# Editing a minibinder against a Micrococcaceae protein-tyrosine phosphatase

Target phosphatase: MTLVAVVCTGNICRSPMAEYMIRAAAEEAGLFNVFVTSAGTTGWELGNPIDSRASEILQSLGHDASEHTARQFELHEFSNVDLVLAMEDEHYAHLRHLAPTAHDRAKVRMFRAFDPKVAHRGIEDQGIYDPWYGEESDFEAVRDLIAASIPGIIDYLRELEEAPSGKPSPPGEDKDQY

Starting binder, 75 residues: NEEEEDKKIVEEILEKIKEVEEEFKKGKISPEEALKKVAEVVKILFSSDLSEENFLDLFERLLYFYKHIKRKLNQ

Predicted structure:
Amino acid sequence: MTLVAVVCTGNICRSPMAEYMIRAAAEEAGLFNVFVTSAGTTGWELGNPIDSRASEILQSLGHDASEHTARQFELHEFSNVDLVLAMEDEHYAHLRHLAPTAHDRAKVRMFRAFDPKVAHRGIEDQGIYDPWYGEESDFEAVRDLIAASIPGIIDYLRELEEAPSGKPSPPGEDKDQY
Amino acid sequence: NEEEEDKKIVEEILEKIKEVEEEFKKGKISPEEALKKVAEVVKILFSSDLSEENFLDLFERLLYFYKHIKRKLNQ
Repeated sequence: MTLVAVVCTGNICRSPMAEYMIRAAAEEAGLFNVFVTSAGTTGWELGNPIDSRASEILQSLGHDASEHTARQFELHEFSNVDLVLAMEDEHYAHLRHLAPTAHDRAKVRMFRAFDPKVAHRGIEDQGIYDPWYGEESDFEAVRDLIAASIPGIIDYLRELEEAPSGKPSPPGEDKDQY
Repeated sequence: NEEEEDKKIVEEILEKIKEVEEEFKKGKISPEEALKKVAEVVKILFSSDLSEENFLDLFERLLYFYKHIKRKLNQ
């Protein structure tokens, strides 16, 4: 089982859009053991539904996000997630600071690090800005930035699903080194 | 008491912040007008007798909004 968490500030615009889009793409790719959730770095929108403009984008793509409820990403979630996708450099910094171990910090990736067009840029140039303060065209831009990253995300998730789940080697195996 | 007074003040200031955010979001005010309104809310916040925790939470939200107004202004 592979669990992906997408994290933005308020969990009502960017991360729910990405959650539904990744979930659909994983399903289409036959990755049925991939589970996707989203959260915010703040509690400012706790309990609130997805922003109506983000919901309209998802509806146009055939997705119903009416059950989405904003939540804050919590420290204990690092024990269960395999990949944490940060949507801006400030989310990336927050999540890496929150992570209790180096192993958990390695789970945090910039969302657009999976977009080949910008994968080699610095973190400050890999952000998906907050559309809440903008217009419909800003939500469409966010959709397009998310879509551009999805093939790379799906390829990575396929690699995780194909890798062994970390089963320990049987005792006494012919391995010269541990 | 003190927690009840904080709650009321927090709610009043938060309502003012959300009002400016909505006007800006809908394009009803310019970035310059939004900055002036944020400055008014900052004065109210700094004049308030809030606990440090509630003060900093509201201030952080105002700074986040301010950052986005400035970005729009510089575009």

The target site consisted largely of loops, bearing Thr9, Trp44, Glu45, Asp130, Trp132 and Tyr133, with Arg53 and Glu90 contributed by helices. The binder's helix 1 faced Trp132 and Tyr133, while its helix 3 ran past Trp44, Asp130 and Glu90.

All structures here, and every gain, loss or lack of change in binding, were computed rather than measured. Each variant was built on and compared with the parent sequence, the best design up to that point.

## Helix 3 and the target's Trp44

The Y64R variant was predicted to bind far worse. In helix 3, binder Tyr64 had lain against the target's Thr9, Trp44 and Tyr133 and hydrogen-bonded to Asp130. With arginine there, the binder could not be placed reliably. Arginine can pair with aspartate, but its flexible chain was probably a poor substitute for a rigid ring between aromatic neighbours.

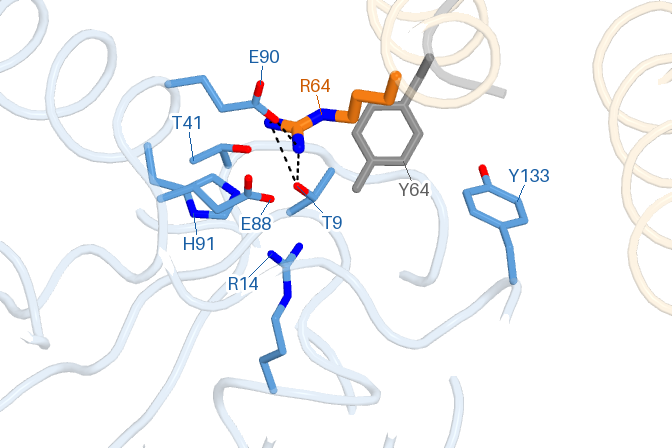
Y64R near target Thr9, Arg14, Glu90 and Tyr133, with the old side chain in gray, the new in orange and target residues in blue. Each close-up shows one of several predicted models, with close polar atoms joined by dashes; a bond that most other predictions lack is treated as absent in the text.

E60H, one turn earlier in helix 3, was predicted to be beneficial. Both glutamate and histidine rested against target Trp44, so the contacts alone did not explain the gain. A flat, mostly uncharged imidazole may suit the tryptophan ring better than a carboxylate does. E60H entered the parent sequence.

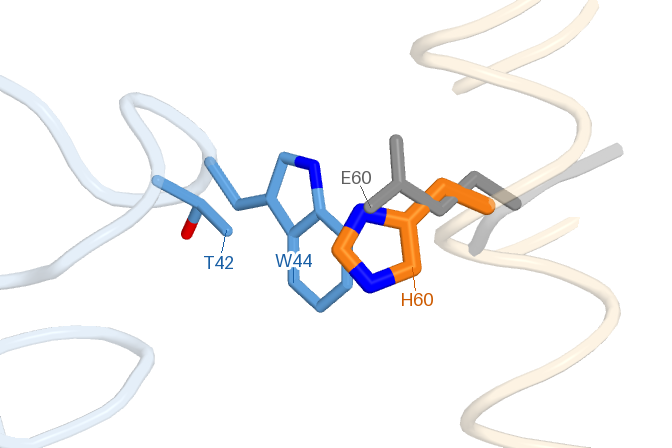
E60H beside target Thr42 and Trp44.

With D57K, predicted binding was reduced. Binder Asp57, also in helix 3, had formed a hydrogen bond with target Trp44, whereas lysine made no lasting contact. Aspartate can accept a hydrogen bond from an indole NH and a charged lysine cannot, which likely explained the loss. Asp57 stayed.

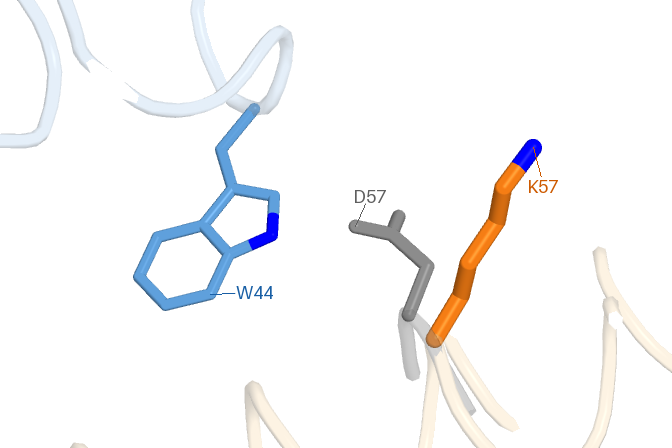
D57K beside target Trp44.

The predicted effect of Y64H was strongly negative. In this parent, Tyr64 touched target Thr9 and Trp44 and hydrogen-bonded to Asp130, but the variant had no dependable binding orientation. Histidine is aromatic yet shorter, and it may have been unable to span those partners.

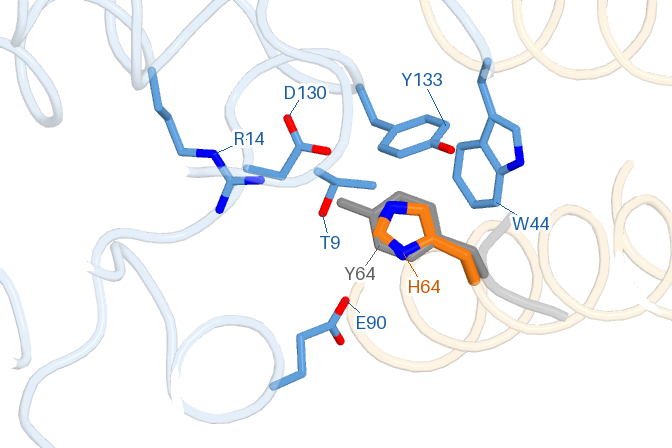
Y64H among target Thr9, Trp44, Asp130 and Tyr133.

Y64N also scored far below the parent sequence in predicted binding, and its position on the target was uncertain. Asparagine can form hydrogen bonds, but it has neither the reach nor the ring that tyrosine brought to target Asp130, Thr9 and Trp44. Polarity alone appeared insufficient, and Tyr64 was retained.

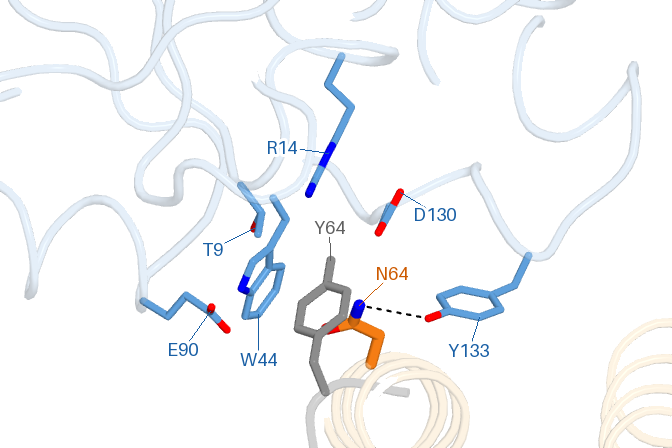
Y64N among target Thr9, Trp44, Asp130 and Tyr133.

## Helix 1 and its neighbour, helix 3

K25R, in helix 1, was predicted to bind better. Binder Lys25 had leaned on target Trp132, close to the similarly charged Arg53. Arginine kept both features and also reached Tyr133. Its flat guanidinium group can stack against aromatic rings, which plausibly outweighed any repulsion. K25R joined E60H in the parent sequence.

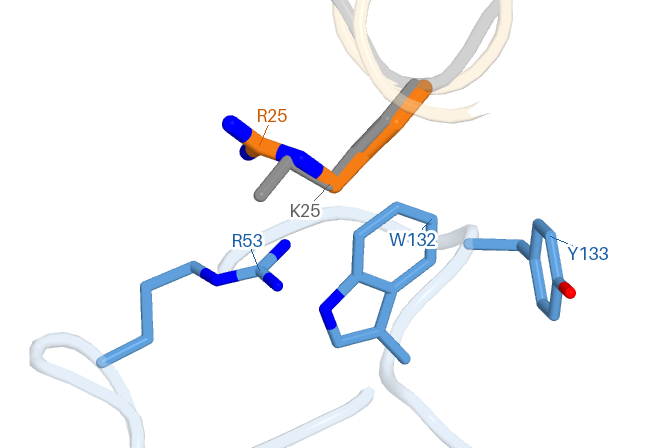
K25R beside target Arg53, Trp132 and Tyr133.

The double edit D57M/Y64T was predicted to be highly deleterious. It removed the helix 3 side chains that hydrogen-bonded to target Trp44 and Asp130, and no reliable complex emerged. Methionine is a weak acceptor and threonine is much shorter than tyrosine, so either could have contributed. The pair was discarded.

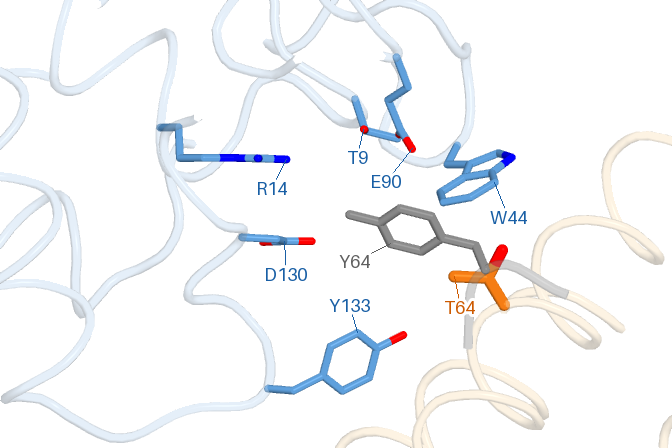
Y64T, from the D57M/Y64T variant, among target Thr9, Trp44, Asp130 and Tyr133.

V20A left predicted binding essentially unchanged. Neither valine nor alanine at this helix 1 position engaged the target consistently, so the smaller side chain gave up no interface contact. The parent kept Val20.

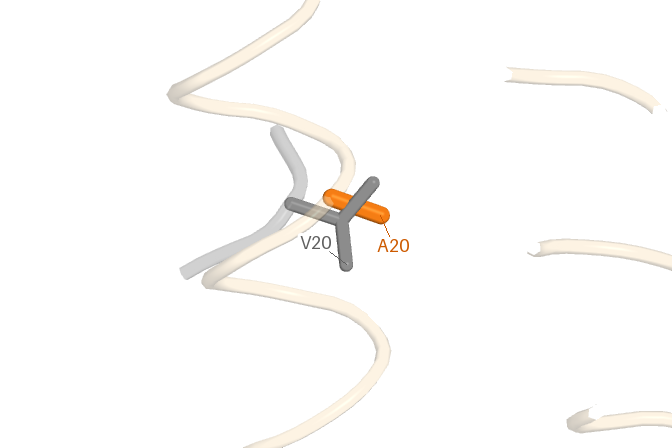
V20A, with no target residue close enough to draw.

R25L was predicted to bind much worse. Leucine still touched target Trp132 and Tyr133, and the like-charge pairing with Arg53 was gone, so the contacts did not account for the drop. One inference is that these rings favoured a long, positive side chain capable of cation–π interactions over a purely hydrophobic one. Arg25 remained.

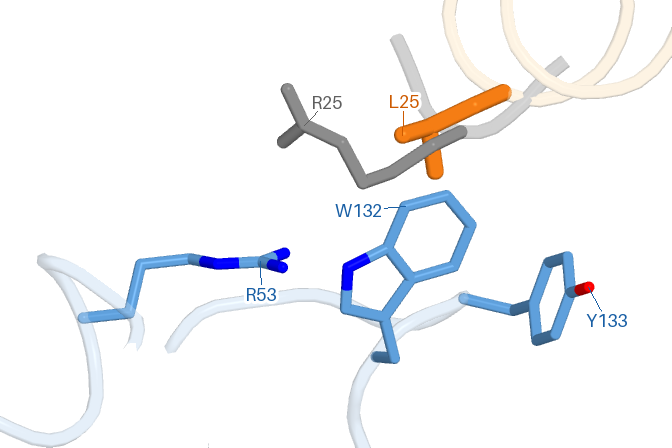
R25L beside target Arg53, Trp132 and Tyr133.

## Along helices 2 and 3

N54D, in helix 3, was predicted to be about neutral. Neither the amide nor the similarly sized carboxylate had a persistent partner on the target. The edit was not carried forward.

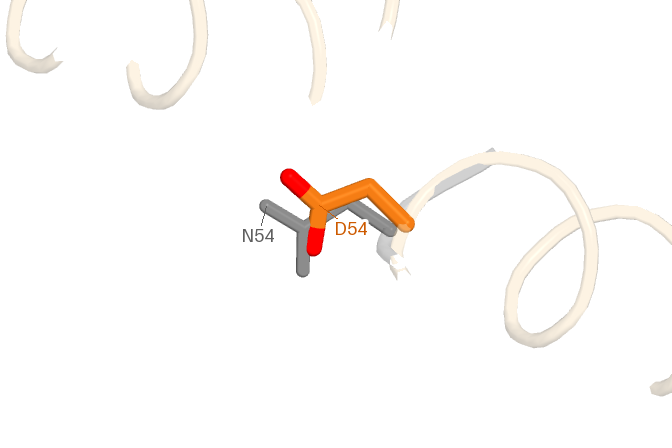
N54D, with no target residue close enough to draw.

For K36E, in helix 2, the predicted effect was negligible. This position had no stable contact with the target before or after, which probably explained why even a charge reversal mattered so little. Lys36 was kept.

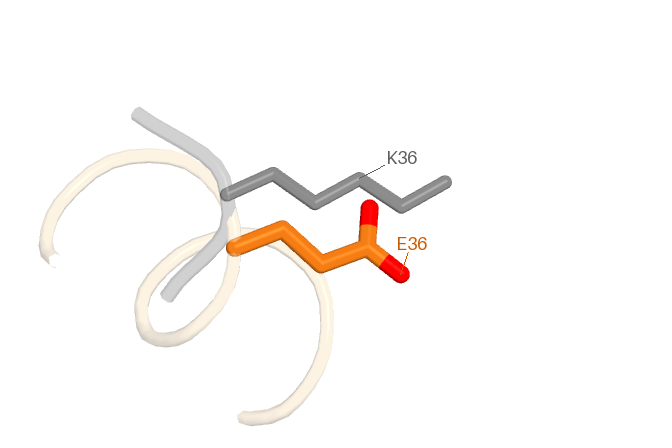
K36E, with no target residue close enough to draw.

Predicted binding fell sharply with R61T. Binder Arg61, in helix 3, had rested against target Trp44, and without it the binding orientation became uncertain. Short, branched threonine offers no flat group to cover an indole and is also less favourable in a helix. Either could have mattered, and the parent was left as it was.

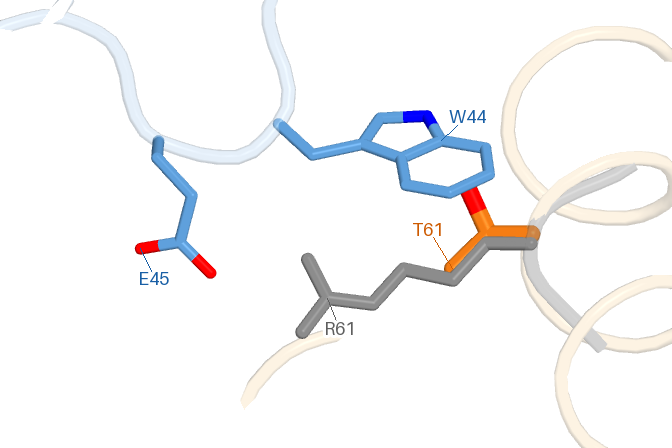
R61T, overlaid on the earlier design's pose, beside target Trp44 and Glu45.

## The faces toward Trp44, Trp132 and Tyr133

R25W/Y64I scored far below the parent sequence in predicted binding. Binder Arg25 had met target Trp132 and Tyr133, and Tyr64 had met Thr9, Trp44 and Asp130, but the variant could not be positioned with confidence. Isoleucine lacks tyrosine's ring and hydroxyl, which may have been enough to explain the loss, so tryptophan at 25 could not be judged separately. Neither edit was adopted.

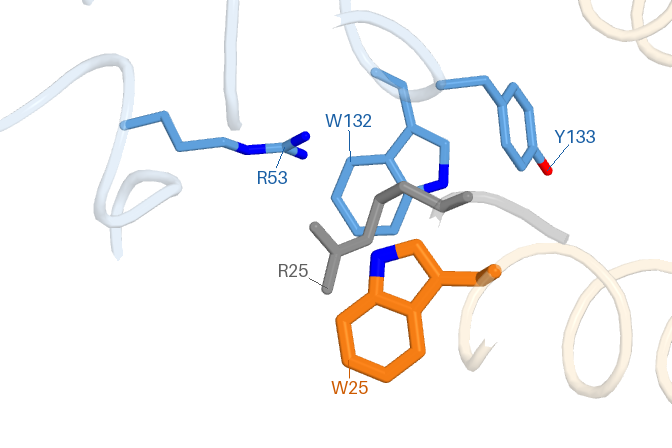
R25W, from the R25W/Y64I variant, beside target Arg53, Trp132 and Tyr133.

Y64H, now made in a parent carrying both E60H and K25R, was again predicted to bind far worse. This time the complex could be modelled. His64 kept the contacts with target Thr9 and Trp44 but lost the hydrogen bond to Asp130, while binder His60 gained one to Glu90. The new bond apparently did not compensate, suggesting that tyrosine's reach to Asp130 was important. Tyr64 stayed.

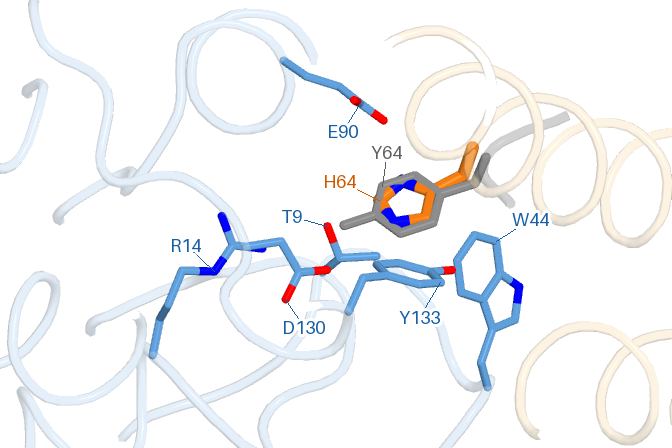
Y64H in the later parent, among target Thr9, Trp44, Glu90 and Asp130.

With S48K/R61H, predicted binding was improved. Position 48, in a binder loop, had no lasting target contact as serine or lysine, and His61 lay against target Trp44 as arginine had. The new interactions arose in helix 1. Binder Lys18 formed a hydrogen bond to the Trp44 backbone and a salt bridge with Glu45, and binder Glu21 hydrogen-bonded to target Tyr133.

Histidine, unlike threonine, preserved a flat group at 61, and its compactness may have let helix 1 settle differently. Neither edit was tested alone, however, so the gain belonged to the pair. Both entered the parent sequence.

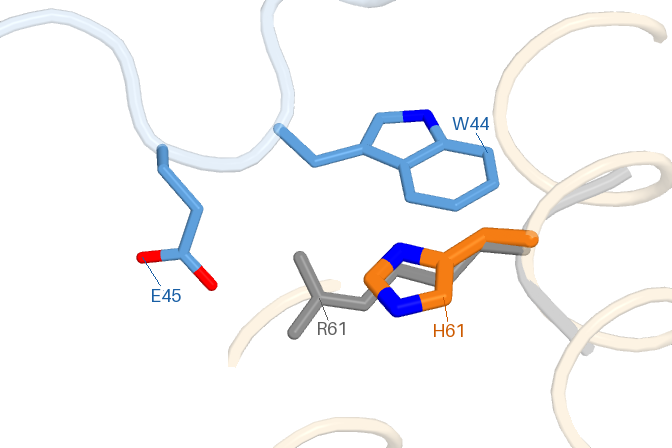
R61H, from the S48K/R61H variant, beside target Trp44 and Glu45.

E21Q, in helix 1, was predicted to be deleterious. Binder Glu21 had touched target Trp132 and Tyr133 and hydrogen-bonded to the latter. Glutamine kept that bond and the Trp132 contact but no longer nestled against Tyr133. Although binder Glu22 now reached Trp132, Lys18 lost its hydrogen bond to the Trp44 backbone and Tyr64 lost the Tyr133 contact it had in this parent. The negative charge may have helped hold this arrangement together, and Glu21 was retained.

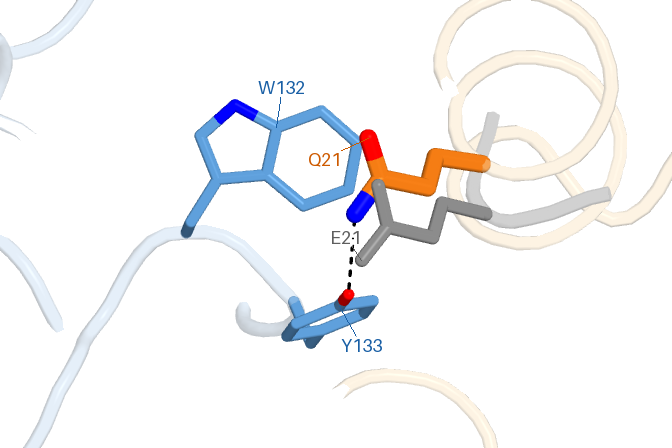
E21Q beside target Trp132 and Tyr133.

## The whole interface

The best design carried K25R/S48K/E60H/R61H. It was predicted to bind far better than the starting binder, with a confidently modelled interface.

Final sequence: NEEEEDKKIVEEILEKIKEVEEEFRKGKISPEEALKKVAEVVKILFSKDLSEENFLDLFHHLLYFYKHIKRKLNQ

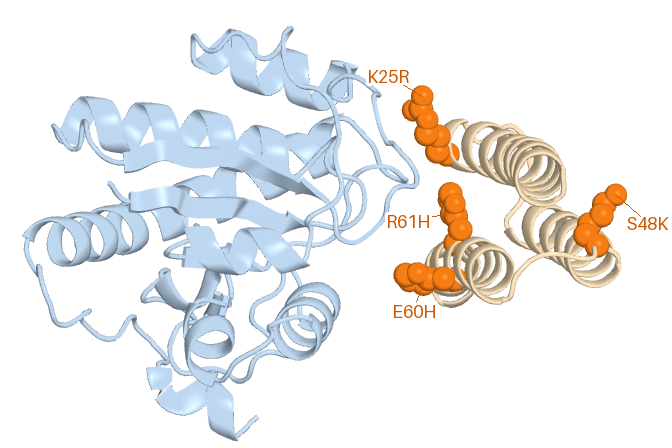
The final complex, with the target in pale blue, the binder in pale orange and side chains that differ from the start as orange spheres.

## What this target wants

The predictions favoured tyrosine at binder position 64, with its ring against target Thr9, Trp44 and Tyr133 and a hydrogen bond to Asp130. Every variant that replaced it was predicted to bind far worse. Around target Trp44, they favoured a hydrogen-bond acceptor at 57 and flat side chains at 60 and 61: histidine at 60, and arginine or histidine at 61, the latter tested only with S48K.

Toward target Trp132 and Tyr133, the models preferred glutamate at binder position 21 and arginine at 25, despite the nearby target Arg53. Binder Phe24, Phe65 and His68 also bordered Tyr133, while Lys18 and Lys67 formed salt bridges with target Glu45 and Glu90, respectively. These positions were never edited, so their support came from modelled contacts alone.

The predictions argued against replacing Tyr64, and against lysine at 57, threonine at 61, leucine at 25 and glutamine at 21. The edits at 20, 36 and 54, which lacked stable target contacts, offered no predicted advantage.